The starting design was a nanobody directed at a MerR-family DNA-binding transcriptional regulator from Actinomycetes.

Target sequence: MKSTGEMSIGEIAERFGLATHVLRHWESMGLLSPARAEGRWRVYGEGDVYRVAIILRARDAGLSLERIREMVTAQDPAVRAEVLQGQLSELRARLARIQASIDLLECALSCDHDDFTQCAHFQADLAERVSGIGWSAVQ

Starting nanobody: QVQLVESGGGLVQSGDSLRLSCTASGRTSSIIIIGWYRQAPGKRRELVADIIFNDRTNYADSVKGRFTISRDNTKDTVYLQMNSLKPEDTAVYYCNALILFDPKSYWGKGTQVTVSS

In silico complex, binder last:
């Protein structure tokens, strides 16, 4: 039995549903720094579990591995803030697009016309979008 | 800052079932891993089961097939359904959470589970 909390690369990969080469890649990028047992074995502890969880959580929020590396390796707090602010802005833009789509569908569903494209709410909503948002923003 | 409160422990016979609950409060949206550890007398604390923020679950080999971890996000509560209990499952069961950007992990006070033959 290993020391309390120590895991092989296979064990930590299994815990997070990752392939072992993903963890080796993250190590090569400087995102992970697992200890080495005598010989050649990578050993992962509780701090490594926490780090993998953070990387996955940041990926889930839409950050690239490069931006995560910049955030976790930067000495200047302003760099971290810039990375986070950029992603926050992106997510807020996406949220606005999702909400607009929800509003459009709700309008179509509650419209009392047989052809919802004739609905006043739909026409007004479409006009607002065209005047304020370019085609790339509609994506 | 997260507070964790366990409940549901008790004394049961071998083969019985128990369901543990852990209710989280405070900054619960920052939880990235939450789960259960146990510590038997004279033994080290060991992971039993946990859930990651993306709902992936993990189990110790000794409990696979017998224990099920689940959560109810509307109540900030994590459950451990323990079936086919054995005397070797006797331990204090602790809820544990890791939260985003806080290196300190958070622990409940624990709940005793005792399984008699």
């Amino acid at each position: 039995m290993k020391s309390t909390g120590e895991m092989s690369i296979g064990e930590i990969a299994e815990r997070f549903g990752l392939a072992t080469h993903v963890l080796r890649h993250w190590e090569s990028m400087g995102l992970l720094s697992p200890a080495r047992a005598e010989g050649r074995w990578r050993v992962y502890g509780e701090g490594d579990v926490y780090r993998v969880a953070i990387i996955l959580r940041a990926r889930d929020a839409g950050l690239s591995l490069e931006r995560i590396r910049e955030m976790v390796t930067a000495q200047d707090p302003a760099v971290r803030a810039e990375v986070l602010q950029g992603q926050l802005s992106e997510l807020r833009a996406r949220l606005a697009r999702i909400q607009a789509s929800i509003d459009l569908l709700e309008c179509a569903l509650s419209c009392d016309h047989d052809d919802f494209t004739q609905c006043a709410h739909f026409q007004a909503d479409l006009a607002e979008r065209v005047s304020g948002i370019g085609w790339s923003a509609v994506q | 800052q997260v507070q964790l409160v366990e409940s549901g422990g008790g004394l049961v016979q071998s083969g019985d079932s128990l369901r543990l609950s852990c209710t989280a409060s405070g900054r619960t949206s920052s939880i990235i891993i939450i789960g259960w550890y146990r510590q038997a007398p004279g033994k080290r604390r060991e992971l039993v089961a946990d859930i990651i923020f993306n709902d992936r679950t993990n189990y110790a080999d000794s409990v696979k097939g017998r224990f099920t971890i689940s959560r109810d996000n509307t109540k900030d509560t994590v459950y451990l359904q323990m079936n086919s209990l054995k005397p070797e499952d006797t331990a204090v069961y602790y809820c544990n959470a890791l939260i985003l950007f806080d290196p300190k992990s958070y622990w409940g006070k624990g709940t005793q589970v005792t399984v008699s033959s």

Residues are numbered sequentially along each chain, without an antibody numbering scheme. The nanobody lay against a mostly helical surface. Its CDR1 residues I32 and I33 rested on target F16, Y50, A53 and R57. CDR2 covered the target from E14 to G17 and from L56 to D60, with binder D50 forming a salt bridge to target R15, while the CDR3 backbone hydrogen-bonded to target Y50.

All structures and effects described here come from a computational model and, though plausible, have not been verified by measurement. Each step altered the best design so far, called the template, and was compared with it.

The first step made P103E in CDR3, and the variant was expected to bind about as strongly as the template. Proline had only grazed target Y50, whereas glutamate lay against it and added a backbone hydrogen bond. These contacts brought no clear advantage, and proline was kept.

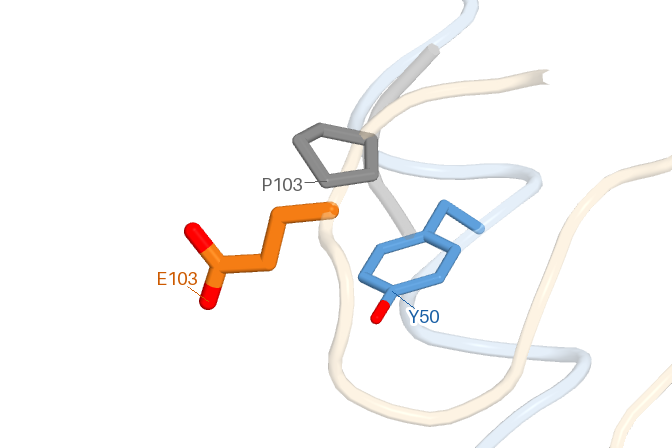
P103E beside target Y50, with the old side chain in gray, the new one in orange and target residues in blue. Here and below, any dashes link polar atoms that lie close in one sampled model; the discussion ignores those that don't recur across predictions.

R56G and N58Y together in CDR2 gave what was modelled as a far poorer binder. R56 had hydrogen-bonded to the backbone of target E14 and R15 and lain across F16 and G17, while N58 had bonded to the R15 backbone. The variant had no reliable placement on the target. Glycine cannot replace arginine's reach, but the pair did not isolate that loss.

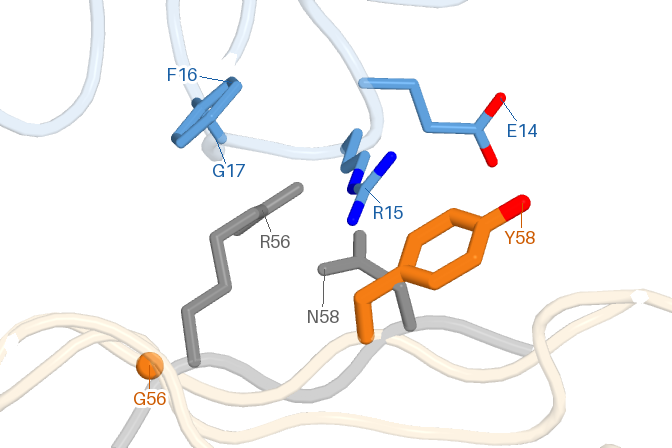
R56G and N58Y with target E14, R15, F16 and G17.

I33H with F53L was predicted to reduce affinity greatly. I33 had touched target F16 and A53, and F53 had spanned target L56, R57 and D60. The model could no longer settle on a bound arrangement. A polar ring at one hydrophobic contact, a smaller side chain at the other, or both may have been responsible.

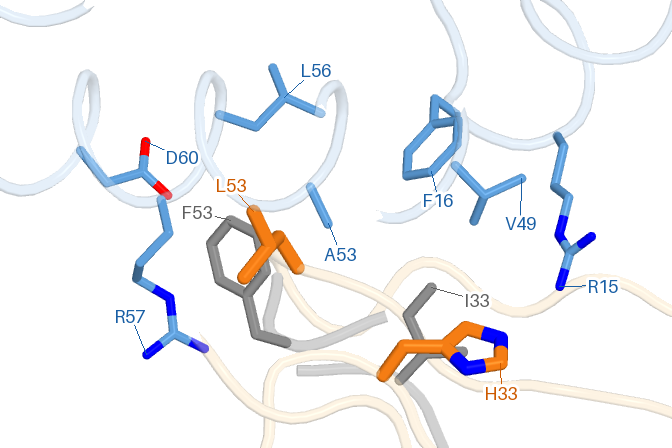
I33H and F53L with target residues including F16, A53, L56, R57 and D60.

The N58D variant was expected to bind less strongly. Aspartate formed a salt bridge with target R15 but lost asparagine's hydrogen bond to its backbone. Binder D50 already paired with that arginine, so another carboxylate may have added too little to repay its loss of water.

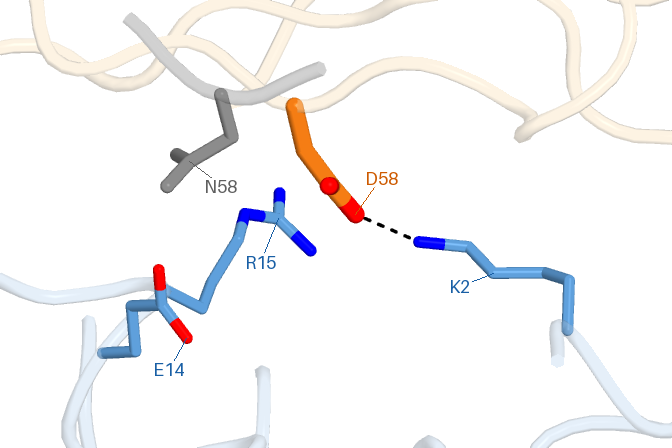
N58D with target K2, E14 and R15.

Combining I33T with D102A made a much poorer predicted binder, and no dependable complex emerged. Threonine put a hydroxyl where isoleucine had met target F16 and A53. D102 had bonded to target Y50 through its backbone, which alanine retains, although the loop's shape could have changed. Neither substitution could be blamed alone, and the starting design remained the template.

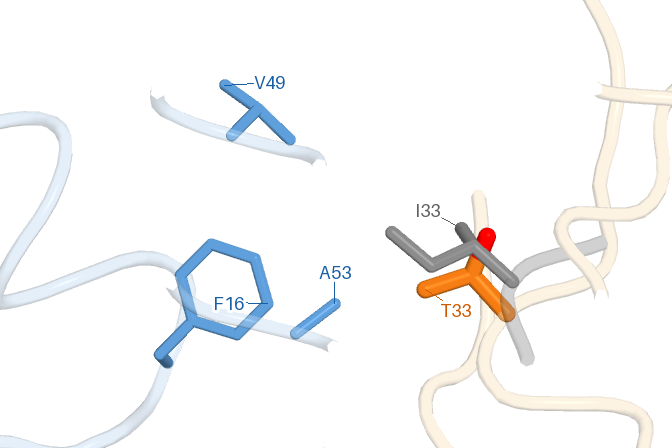
I33T with target F16, V49 and A53.

I52L with N58Y was predicted to enhance affinity, and both were carried forward. Leucine kept the contact with target F16, and tyrosine lay against target R15, giving up asparagine's backbone hydrogen bond. Binder K64 gained a salt bridge to target E14 and binder L98 reached target Y50, while binder R56 lost its bond to the R15 backbone. Aromatic rings pair well with arginine, but the credit could not be divided. The tolerance of tyrosine here did suggest that R56G had driven the earlier collapse.

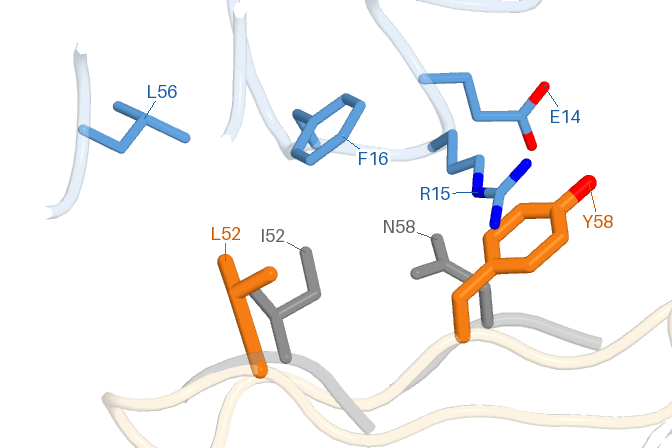
I52L and N58Y with target E14, R15, F16 and L56.

The I99V variant in CDR3 was expected to bind about as strongly as the new template. Isoleucine's backbone had hydrogen-bonded to target Y50, whereas valine made only glancing contact. That bond appeared to matter little, and isoleucine stayed.

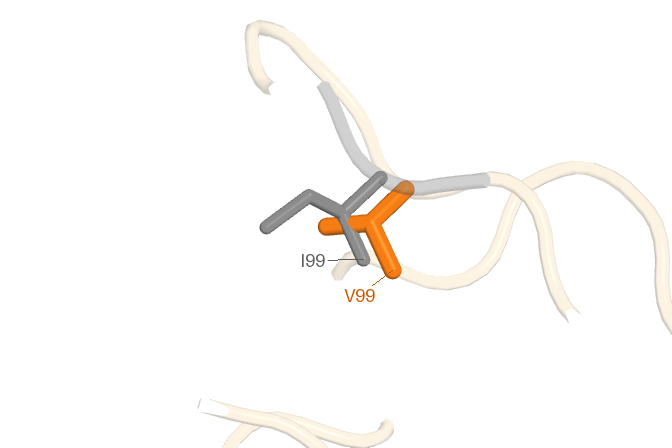
I99V, with no target residue near enough to be drawn.

L98Y in CDR3 gave what was modelled as a better binder, which became the template. Leucine had touched target Y50, and the larger ring covered V49 as well, plausibly burying more hydrophobic surface. In the framework, binder Y37 gained a hydrogen bond to target R15, although binder D61 came close to the like-charged target E14.

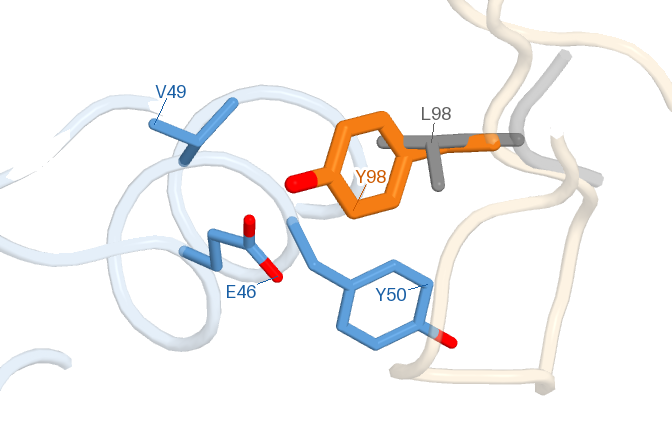
L98Y with target E46, V49 and Y50.

L52V was predicted to lower affinity and was dropped. Both side chains touched target F16, so the contacts alone did not explain the difference. The shorter valine may have filled the space beside the ring less completely.

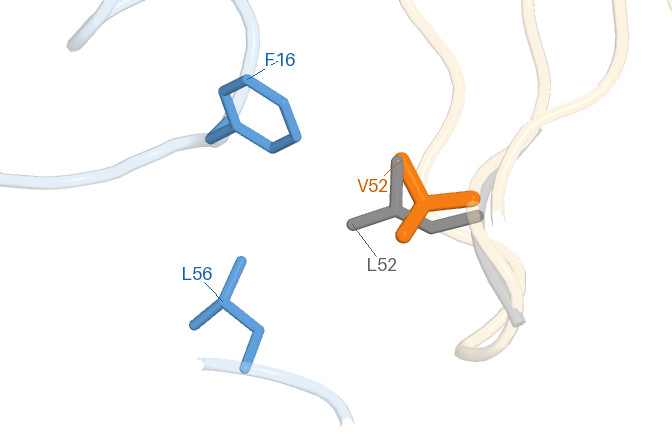
L52V with target F16 and L56.

The D102W variant was computed to bind less strongly. Its backbone hydrogen bond to target Y50 survived, and the bulky indole found no new partner. The contacts left the loss unexplained, and aspartate was retained.

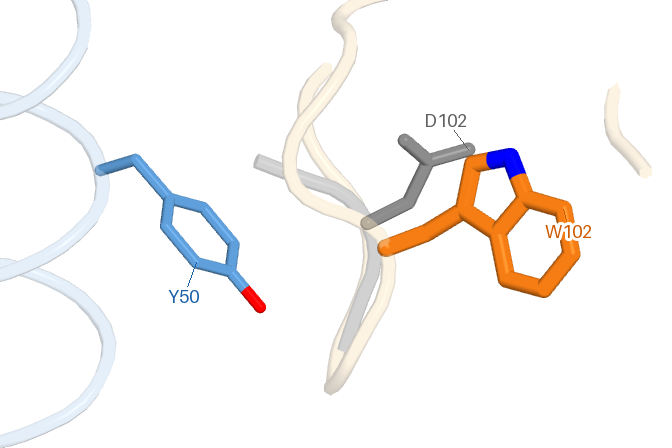
D102W beside target Y50.

I33L in CDR1 yielded a better predicted binder and entered the template. Leucine kept the contact with target F16 but gave up A53, while binder F101 gained contact with target I54. Moving the side chain's branch point outward preserved its hydrophobic character and may have let the neighbouring loops settle more closely.

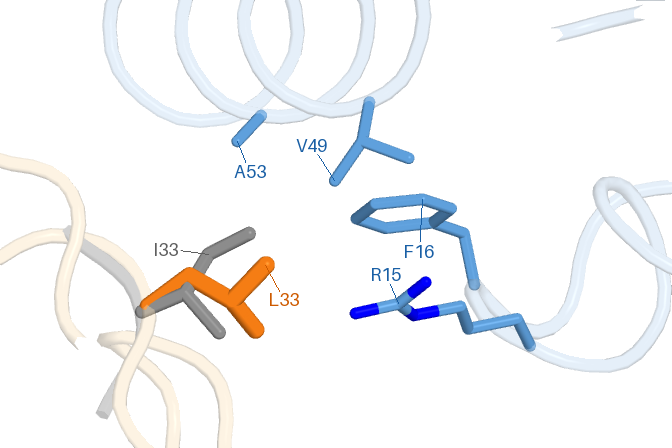
I33L with target R15, F16, V49 and A53.

Y98L with S105H was predicted to weaken binding. Leucine still touched target Y50 but no longer V49, and histidine, like serine, only brushed target E46. Binder L33 also lost target F16, and binder Y37 lost its bond to target R15. The result agreed with the earlier benefit of tyrosine, although histidine could have contributed.

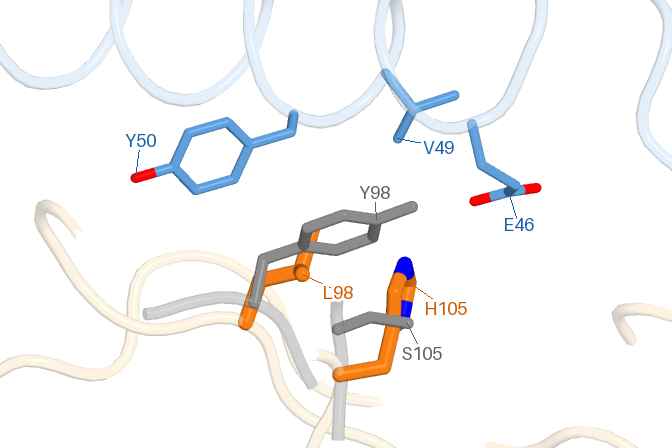
Y98L and S105H with target E46, V49 and Y50.

The Y98D variant was expected to bind far less strongly. Aspartate stayed against target Y50 and formed a salt bridge with target K2, and binder R45 and N96 made new hydrogen bonds near the target's N terminus. However, contact with target V49 disappeared, as did the hold of binder L33 on target F16 and of binder Y37 and L47 on target R15. The new polar contacts seemed a poor exchange for this packing.

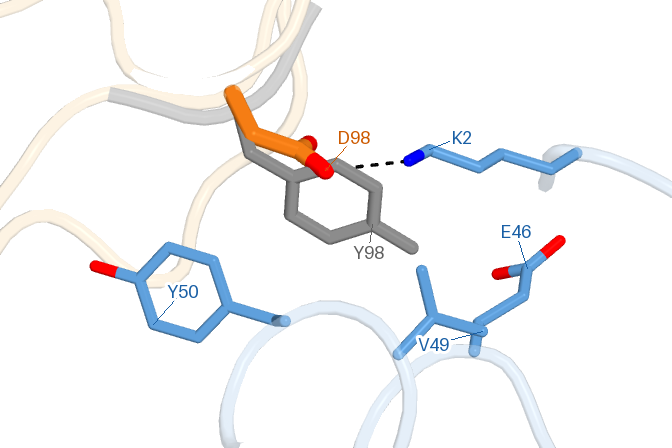
Y98D with target K2, E46, V49 and Y50.

F101Y with S105H produced what was modelled as a poorer binder. F101 had bonded to target Y50 through its backbone and nestled among target I54, M71, R80 and L84, whereas tyrosine scarcely reached Y50. Histidine now lay against target E46 and hydrogen-bonded to it. The largely hydrophobic pocket may have had no place for a hydroxyl, though the substitutions were not tested separately.

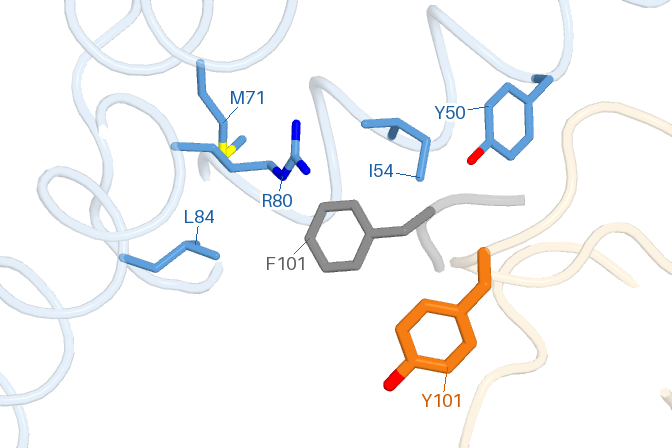
F101Y with target Y50, I54, M71, R80 and L84.

Y98Q was predicted to reduce affinity sharply. Glutamine touched target Y50 but not V49. Although binder I99 regained its backbone bond to Y50, the contacts of binder L33 with target F16 and binder Y37 with target R15 vanished again. Since glutamine is neutral, charge alone was unlikely to explain aspartate's showing. The position appeared to need a large hydrophobic face.

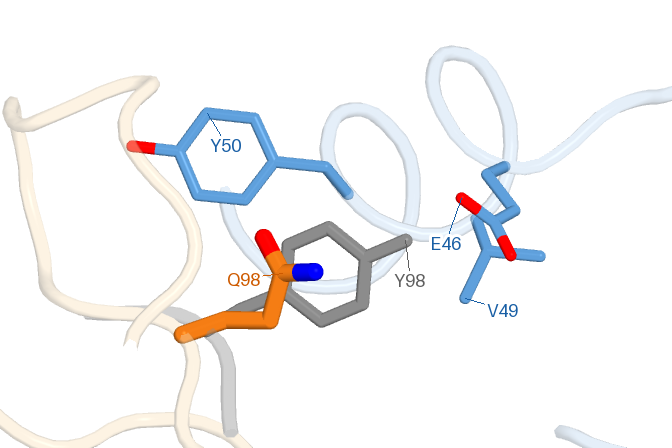
Y98Q with target E46, V49 and Y50.

The F53L variant was expected to bind less strongly. Leucine kept target R57 but lost L56 and D60. Binder L33 and L100 picked up contacts with target A53 and I54, respectively, but binder R56 and D102 lost their hydrogen bonds to target E14 and Y50. Leucine seemed too small to span this stretch of helix.

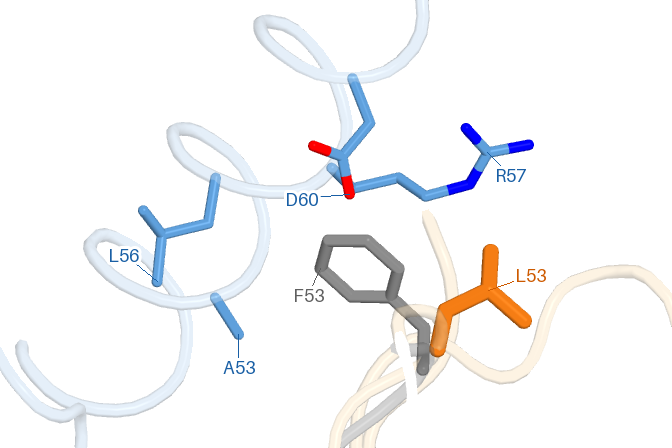
F53L with target A53, L56, R57 and D60.

F53Y was modelled as on a par with the template, so phenylalanine stayed. Tyrosine preserved the packing on target L56, R57 and D60 and added hydrogen bonds to D60 and to the backbone of L56 and R57. The ring seemed to do the work, with the new bonds perhaps only replacing those made to water.

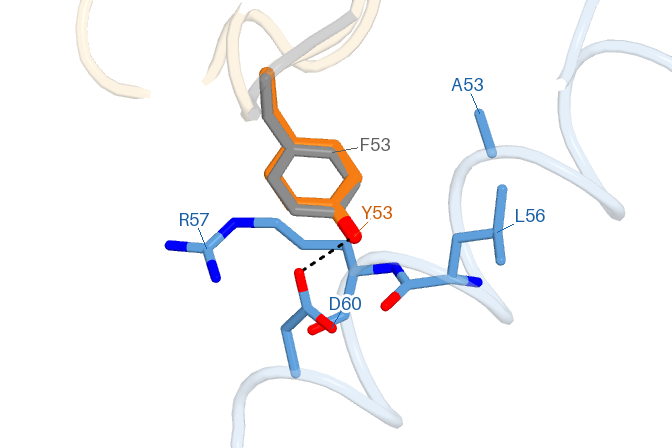
F53Y with target A53, L56, R57 and D60.

F53E was predicted to diminish affinity. Glutamate formed a salt bridge with target R57, and binder N54 bonded to target D60, but position 53 no longer covered L56 or D60. As with leucine, binder R56 and D102 lost their bonds to target E14 and Y50. A complementary charge apparently could not replace the ring.

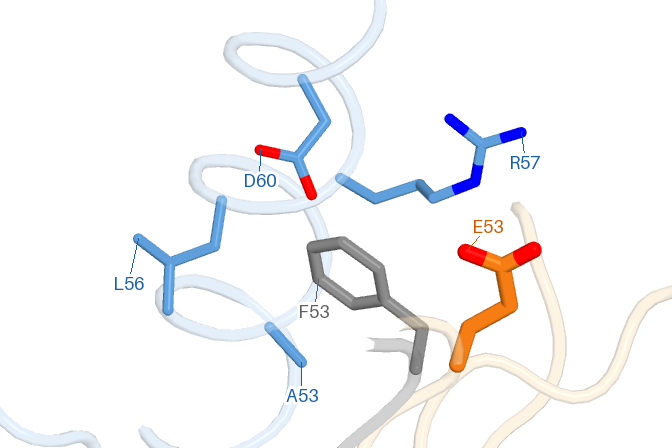
F53E with target A53, L56, R57 and D60.

The best design overall carried I33L, I52L, N58Y and L98Y. It was predicted to bind far better than the starting nanobody, with a confidently modelled interface.

Final nanobody: QVQLVESGGGLVQSGDSLRLSCTASGRTSSIILIGWYRQAPGKRRELVADILFNDRTYYADSVKGRFTISRDNTKDTVYLQMNSLKPEDTAVYYCNAYILFDPKSYWGKGTQVTVSS

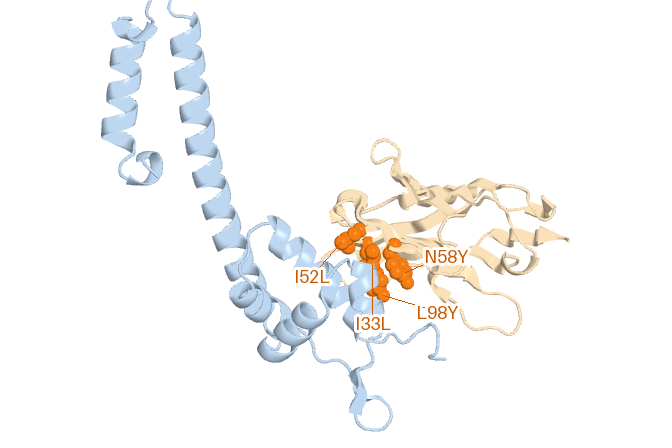
The final complex, with the target in pale blue, the binder in pale orange and the side chains that differ from the start as orange spheres.

For this target, the predictions favored hydrophobic and aromatic coverage supported by polar contacts. Target F16 was best met by leucines at binder positions 33 and 52, target V49 and Y50 by tyrosine at 98, and target L56, R57 and D60 by phenylalanine or tyrosine at 53. Binder I32 and F101 covered the surface around target I54, with F101 reaching M71, R80 and L84. Around target E14 to G17, the favored arrangement kept binder R56 on the backbone, surrounded target R15 with binder Y37, L47, D50 and Y58, and paired binder K64 with target E14.

The predictions argued against smaller or non-aromatic polar side chains at 53 and 98, valine at 52, aspartate at 58 and tryptophan at 102. On the weaker evidence of paired substitutions, they also disfavored polar residues at 33, glycine at 56 and tyrosine at 101. An added salt bridge or hydrogen bond did not make up for lost packing in the modelled complexes.